# A nanobody against a subtilisin inhibitor domain

A serine on a helix offers a polar foothold beside a largely hydrophobic patch of our target, a subtilisin inhibitor domain-containing protein from Actinoplanes. The binder is a nanobody, numbered sequentially along its chain. All structures and outcomes here are computed predictions, judged at the interface rather than measured.

Target: MIGLAATLAAVAGAAGPAAADTGDSGPRGAAHSKLTLTYQAKVVHLTCRPAGGDHPRPVQACATLRDIDGNPSRLKPGDAFCMLLYAPVTARVQGTWEGRSVRWQQTYGNSCEMARATGVLFQF

Starting nanobody: QVQLQESGGGLVQPGGSLRLSCAASGDTSFIIQTGWYRQSPGKQRELVATIDVFGGTNHVYSVKGRFTISRENAKNAWYLQMNSLKPEDTGVYYCHAALFTGRSSWGQGTQVTVSS

Modelled complex:
């Protein structure tokens, strides 16, 4: 279905064929990593090596990901205090990190818990 | 390191209002939650309100409905609007920032006095 829709989207005015940014894996354009970060209705695109995209602090975001080898499952919450309030929020990362697929999602009990676990990554 | 500067304290009559301001400087990208604490003479410092970097807020029961915490991301600043002030709200108010690293930063405090 989406594949058929993608084929139909190709009818809708394909940019140049496979000139660059057409897939989700491997090097595309100049960047070694391309990730989509999602929090609520906000979506940003992050590139690393070189750091870029529309994340407001891409250098710091890439450094955070590099420290965990591009694996968001290795994020460790810091020691900051959070009130025990239930107001769940979900964060997502998908794309490629240095040629490897990344698809990660985590629901936190509240936004403070998310903030202390993810640092700068979702501060957009 | 993050440095915090409070302003807006003072003397006010019961039922009055004050707005406290806290401005942050330094490595502010590490801030994940900010807030206000207060301390009355002879008592321990207690939480008043918090706001995290995503806008989630919490107010302790004794101030809920009277105090409102807010923040301005562009200015690295947060505020405590204090309405319907009571004598028991008297104390030194400290702004606080929790950093991703687990460290905290505190302001020097601003006096709020509510007296008839």
């Amino acid at each position: 279905m989406i594949g058929l829709a993608a084929t139909l989207a190709a009818v809708a005015g394909a940019a140049g064929p496979a000139a660059a940014d057409t897939g989700d894996s491997g090097p595309r354009g100049a960047a070694h990593s391309k990730l989509t970060l999602t929090y609520q209705a906000k979506v940003v695109h992050l590139t690393c090596r070189p750091a870029g995209g529309d994340h407001p602090r891409p250098v710091q975001a890439c450094a955070t990901l590099r420290d965990i080898d591009g694996n968001p499952s290795r994020l460790k919450p810091g020691d900051a205090f959070c009130m025990l309030l239930y107001a769940p929020v979900t964060a997502r990362v998908q794309g490629t990190w240095e040629g490897r697929s990344v698809r990660w999602q985590q629901t936190y009990g509240n936004s403070c818990e998310m903030a202390r676990a993810t640092g700068v990554l979702f501060q957009f | 390191q993050v440095q915090l500067q409070e302003s807006g304290g003072g003397l006010v009559q019961p039922g009055g209002s004050l707005r406290l301001s806290c401005a942050a400087s330094g490595d502010t990208s590490f801030i994940i939650q900010t807030g206000w604490y207060r301390q009355s003479p002879g008592k321990q410092r207690e939480l008043v309100a918090t706001i995290d970097v995503f806008g989630g807020t919490n107010h302790v029961y004794s101030v809920k409905g009277r105090f409102t915490i807010s923040r301005e991301n562009a200015k690295n600043a947060w505020y405590l609007q204090m309405n319907s002030l009571k004598p028991e709200d008297t104390g030194v108010y400290y702004c606080h920032a929790a950093l991703f690293t687990g460290r905290s930063s505190w302001g020097q405090g601003t006096q709020v006095t509510v007296s008839s």

At the outset, the nanobody's CDR2 meets that serine, Ser111, through Asp52, while its Phe54 lies in the neighboring patch. Ile32 of CDR1 and Phe100 of CDR3 flank the target's Arg116, and framework Leu47 rests on the target's Met83. Each round is compared with the working design, the best so far.

## Alanine in place of Asp52

This swap is predicted to be severely damaging. In CDR2, Asp52 packs against the target's Ser111 and Cys112, hydrogen-bonding to the serine and to the cysteine's backbone. A methyl group can make neither bond, which may be why no reliable pose emerges.

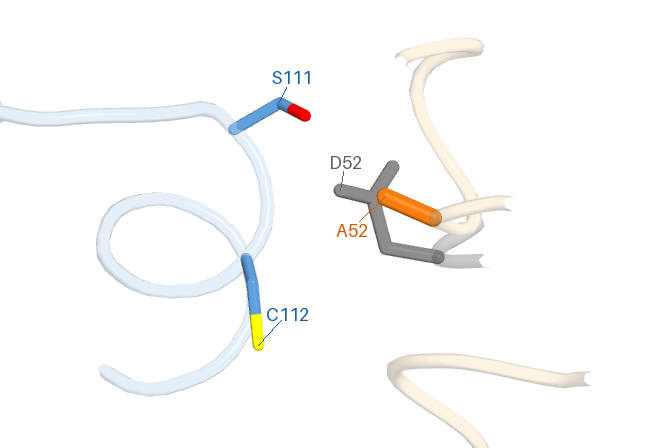
Alanine in place of Asp52 near Ser111 and Cys112, with the old side chain gray, the new one orange and target residues blue. Here and below, any dashes link polar atoms that lie close in one sampled model; the description keeps to bonds found in a majority of the models.

## Tyrosine in place of Asn58

The calculation favors tyrosine, and it enters the working design. Both residues lie against the target's Met83 and Leu85, but an aromatic ring probably covers these greasy loop side chains better than a small amide does.

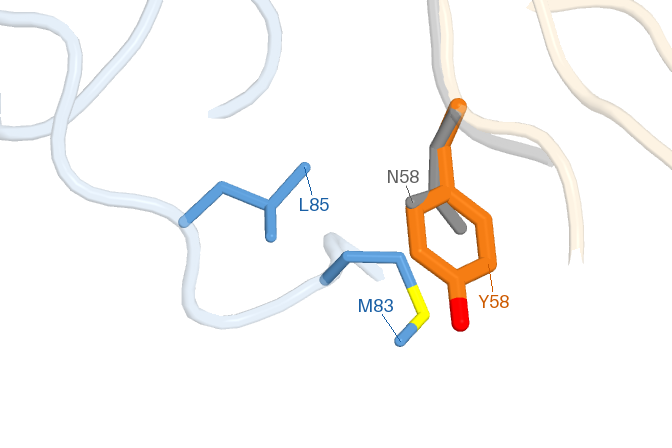
Tyrosine in place of Asn58, with the target's Met83 and Leu85.

## Glycine in place of Ser29, valine in place of Thr57 and Leu99

The combination is inferior by the score and is dropped. All three positions are peripheral. Gly29 in CDR1 newly grazes the target's Arg57, position 57 in CDR2 loses its faint touch on Leu85, and position 99 in CDR3 drifts from Ala80 toward Gly78 and Asp79. Other binder residues gain packing on Ala80 and Ala117, so the contacts leave the decline unexplained.

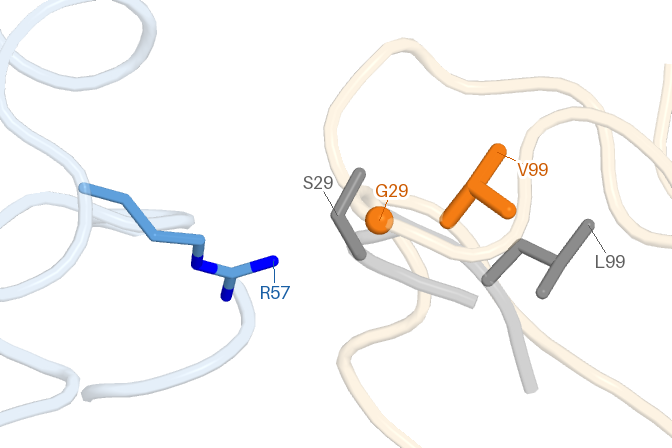
Glycine in place of Ser29 and valine in place of Leu99, with the target's Arg57.

## Valine in place of Phe54, asparagine in place of Tyr58, tryptophan in place of Phe100

Together these are computed to be highly unfavorable, with no dependable pose. Phe54 had filled a pocket formed by the target's Tyr39, Ser111, Met114, Ala115, Phe122 and Gln123, and valine may be too short for it. But the round also undoes the gain at 58 and enlarges the ring beside Arg116, so blame cannot be assigned.

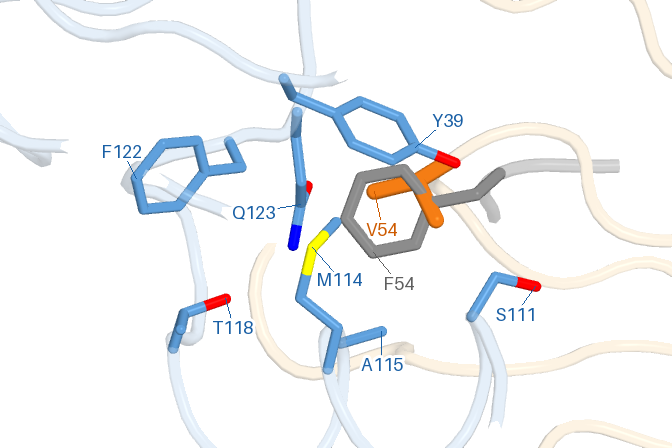
Valine in place of Phe54, with target residues including Tyr39, Met114 and Phe122.

## Histidine in place of Phe54 and Phe100, tyrosine in place of Gly56

This set is predicted to diminish binding sharply. His54 hydrogen-bonds to the target's Tyr39 but loses Ala115, Phe122 and Gln123. Where Gly56 only brushed Ser111, tyrosine packs against it and bonds to Gln40. His100 keeps Arg116, loses Gly119 and pairs backbones with Asp79. The new hydrogen bonds seem poor compensation for lost packing, though no swap is tested separately.

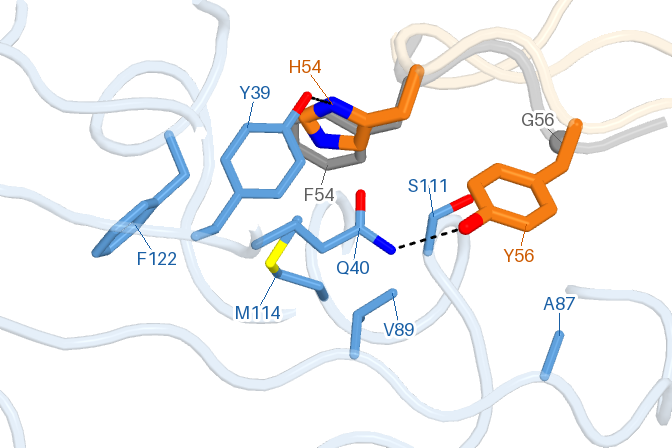
Histidine in place of Phe54 and tyrosine in place of Gly56, with target residues including Tyr39, Gln40 and Ser111.

## Leucine in place of Phe54

Leucine is predicted to be advantageous and is carried forward. It keeps all of phenylalanine's pocket partners, and its backbone adds a hydrogen bond to the target's Tyr39. A smaller, flexible hydrophobe may let CDR2 settle more comfortably.

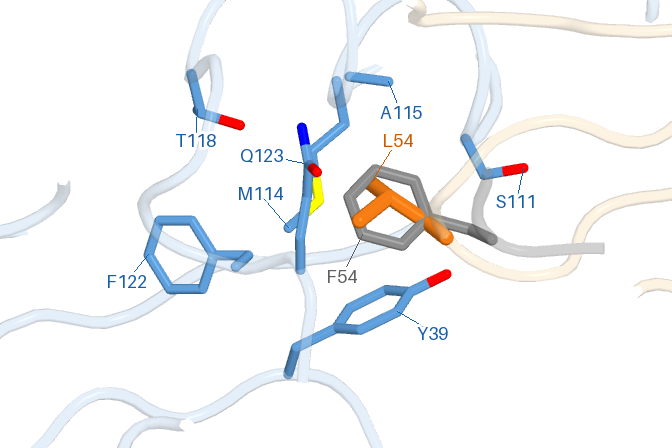
Leucine in place of Phe54, with target residues including Tyr39, Met114, Ala115 and Phe122.

## Valine in place of Leu54, asparagine in place of Gly56, tryptophan in place of Phe100

The calculation strongly disfavors this trio and finds no convincing pose. It shortens the pocket residue, adds a side chain beside the target's Ser111, and replaces a phenylalanine that now packs against Gly78 and Arg116 and pairs backbones with Asp79. Valine 54 and tryptophan 100 again appear together, so their effects remain entangled.

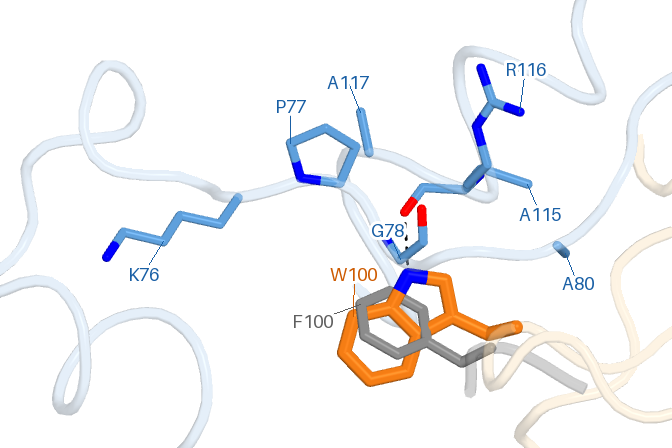
Tryptophan in place of Phe100, with target residues including Pro77, Gly78 and Arg116.

## Arginine in place of Tyr58

Arginine is inferior by the score, so tyrosine stays. Position 58 keeps the target's Leu85 but loses Met83, although the binder's Phe100 picks up Pro77. A charged, flexible chain presumably covers this hydrophobic pair less well than a ring.

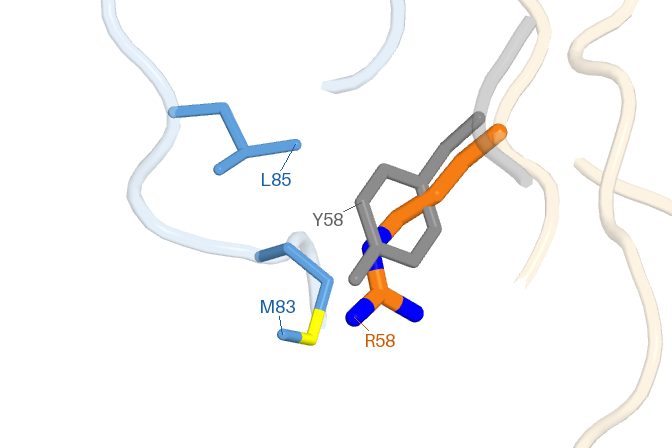
Arginine in place of Tyr58, with the target's Met83 and Leu85.

## Tryptophan in place of Phe100

Alone, tryptophan is predicted to be tolerated, leaving the score about level, and is not adopted. It retains the target's Gly78 and the backbone bond to Asp79, adds packing on Pro77 and a backbone bond to Ala80, and trades packing on Arg116 for a hydrogen bond to that residue's backbone. Either ring appears to fit, which shifts suspicion for the earlier lost poses toward the accompanying swaps.

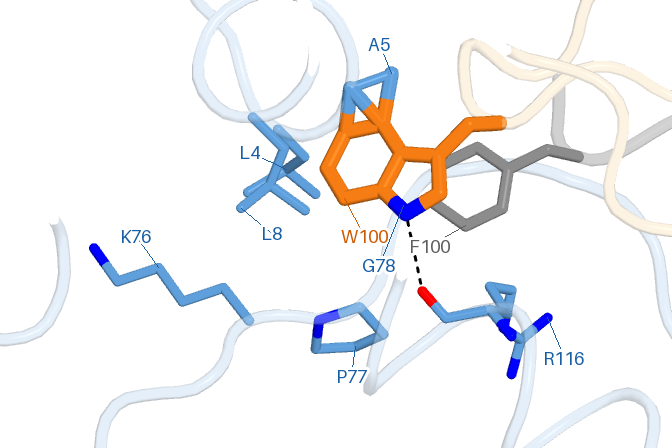
Tryptophan in place of Phe100, with target residues including Lys76, Pro77, Gly78 and Arg116.

## Arginine in place of Asp52

This swap is computed to be very unfavorable and yields no trustworthy pose. A long cation is probably a poor substitute for the compact carboxylate that accepts hydrogen bonds from the target's Ser111 and Cys112.

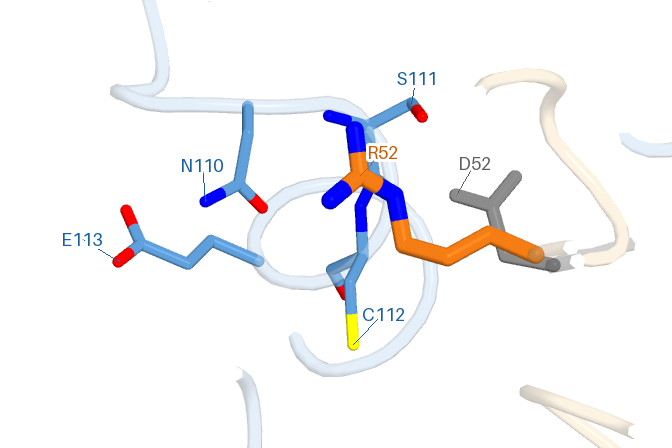
Arginine in place of Asp52, laid onto the earlier design's pose, with the target's Asn110, Ser111, Cys112 and Glu113.

## Valine in place of Thr28 and Leu54, serine in place of Gly56

These swaps are predicted to be severely damaging, again without a settled pose. Thr28 in CDR1 had no stable contact and Gly56 only skimmed the target's Ser111, whereas Leu54 filled the pocket. Valine 54 is common to all three combinations that lose the pose, making it the likeliest culprit, though it is never tested alone.

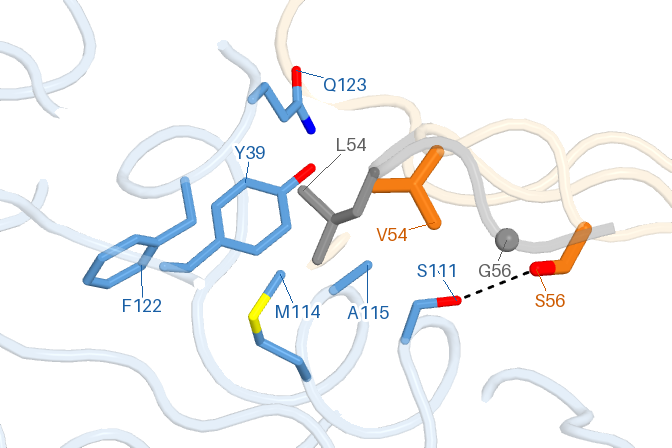
Valine in place of Leu54 and serine in place of Gly56, with target residues including Tyr39, Ser111 and Phe122.

## Tyrosine in place of Leu54

The calculation disfavors tyrosine, and leucine remains. The ring reaches the same pocket residues, but the backbone bond to the target's Tyr39 disappears. As with phenylalanine, aromatic bulk seems to fit less comfortably than leucine.

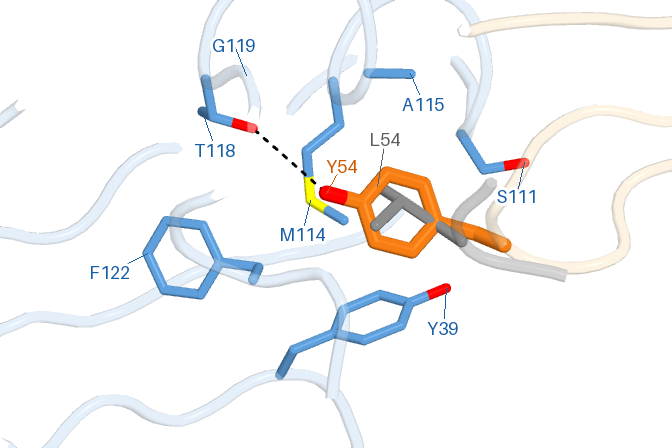
Tyrosine in place of Leu54, with target residues including Tyr39, Met114 and Phe122.

## Valine in place of Gln33, glycine in place of Ala98, tryptophan in place of Phe100

This combination is predicted to boost binding, and all three swaps join the working design. Val33 in CDR1 packs against the target's Cys112, as glutamine did, but with a nonpolar surface. Gly98 in CDR3 lightly touches Ala80, where alanine had no steady partner. Trp100 adds Pro77 while keeping Gly78, Arg116 and the Asp79 backbone bond. Since tryptophan alone was neutral, the gain probably involves one or both of its companions.

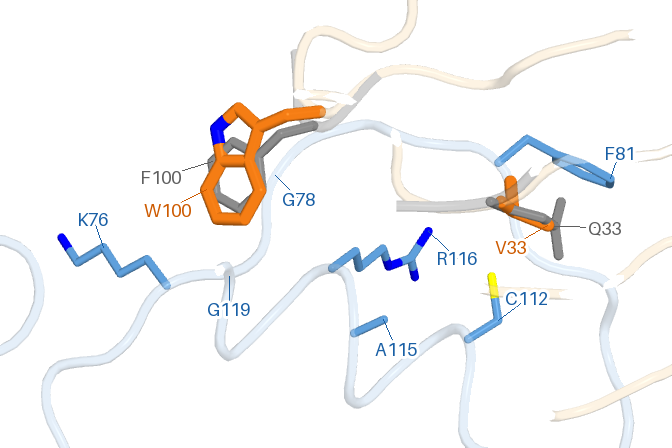
Tryptophan in place of Phe100 and valine in place of Gln33, with target residues including Gly78, Cys112 and Arg116.

## Leucine in place of Ile32

Leucine here is computed to be highly unfavorable and is discarded. It meets the same target residues, Ala80, Ala115 and Arg116, while the binder's Trp100 moves from Pro77 to Gly119. The contacts hardly explain so large a loss, but isoleucine's branch near the backbone may fit a tight space and help position the tryptophan.

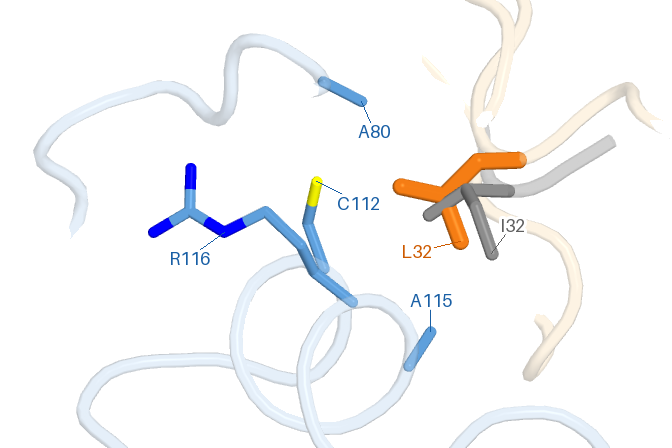
Leucine in place of Ile32, with the target's Ala80, Cys112, Ala115 and Arg116.

## Tyrosine in place of Asp52

Tyrosine is far inferior by the score. It still touches the target's Cys112 but loses the aspartate's hydrogen bonds. The binder's Val33 also leaves Cys112 and its Val53 leaves Gln123, and new backbone bonds from Gly55 to Ser111 and Trp100 to Ala80 do not compensate. With small, basic and aromatic replacements all faring badly, the carboxylate looks like an anchor.

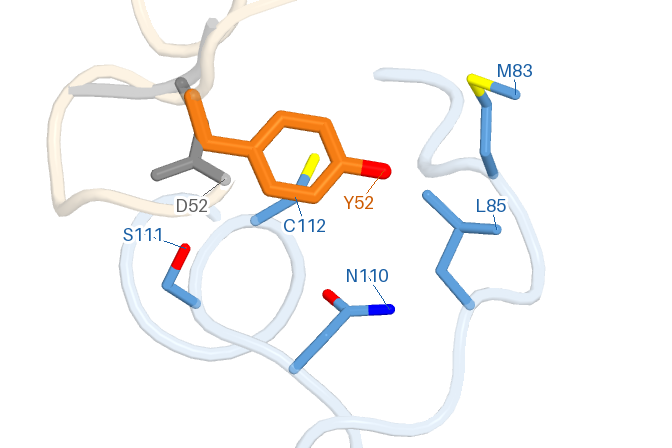
Tyrosine in place of Asp52, with the old binder laid onto the new pose and target residues including Ser111 and Cys112.

## Serine in place of Gly56

Serine is predicted to diminish binding, so glycine stays. In the working design, Gly56 now hydrogen-bonds through its backbone to the target's Ser111. Serine bonds through its side chain instead, while the binder's Trp100 exchanges packing on Arg116 for a bond to its backbone. This part of CDR2 may need glycine's conformational freedom.

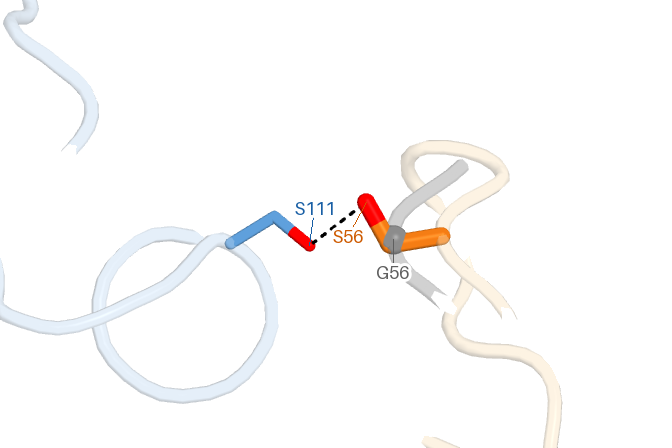
Serine in place of Gly56, with the target's Ser111.

## Aspartate in place of Gly102

The calculation disfavors this CDR3 swap, and it is left out. Glycine only grazes the target's Asp79 and Ala80, whereas aspartate presses against Asp79, bringing like charges together. Repulsion is the probable cost, and the binder's Trp100 also loses Pro77.

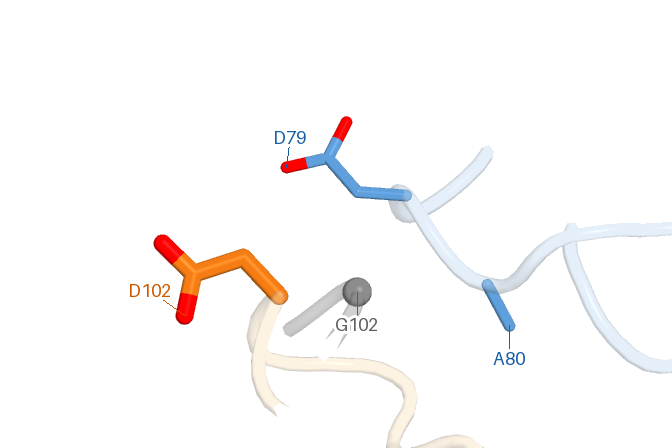
Aspartate in place of Gly102, with the target's Asp79 and Ala80.

## Methionine in place of Ile32, asparagine in place of Tyr58, glutamine in place of Leu99

These three are predicted to be heavily damaging. Met32 and Asn58 keep their predecessors' partners, and Gln99 still brushes the target's Ala80 but no longer Asp79. The binder's Trp100 again slides from Pro77 to Gly119, as it did with leucine at 32. Losing isoleucine and the tyrosine ring could both contribute, but their shares cannot be separated.

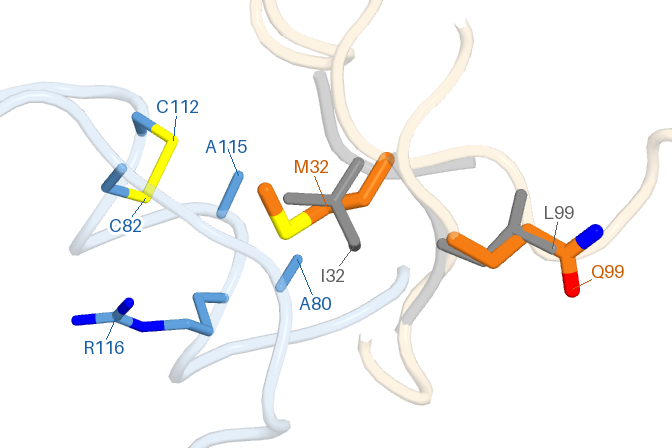
Methionine in place of Ile32 and glutamine in place of Leu99, with target residues including Ala80, Ala115 and Arg116.

## The resulting design

The best design carries Val33, Leu54, Tyr58, Gly98 and Trp100. It is far superior to the start by the score, and its interface is predicted with confidence.

Final nanobody: QVQLQESGGGLVQPGGSLRLSCAASGDTSFIIVTGWYRQSPGKQRELVATIDVLGGTYHVYSVKGRFTISRENAKNAWYLQMNSLKPEDTGVYYCHAGLWTGRSSWGQGTQVTVSS

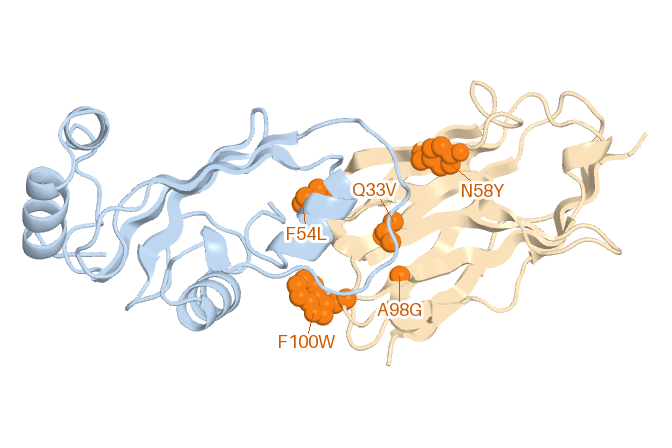
The whole final complex, with the target pale blue, the binder pale orange and side chains that differ from the start as orange spheres.

## What this target wants

The predictions favor a binder that grips the target's helix with a short carboxylate, Asp52, bonded to Ser111 and the Cys112 backbone, with Gly56 left bare alongside. The pocket around the target's Tyr39, Met114 and Phe122 prefers leucine at binder position 54 to an aromatic ring, while the Met83 and Leu85 surface prefers tyrosine at 58 to asparagine or arginine. Binder position 32 calls for isoleucine against Ala80, Ala115 and Arg116. Position 100 accepts either phenylalanine or tryptophan between the Gly78 loop and Arg116, with tryptophan favored in the company of Val33 and Gly98.

The calculations argue against replacing Asp52 or Ile32, adding a side chain at 56, or placing negative charge beside the target's Asp79. Valine and histidine at 54 also look risky, although both are seen only in combinations.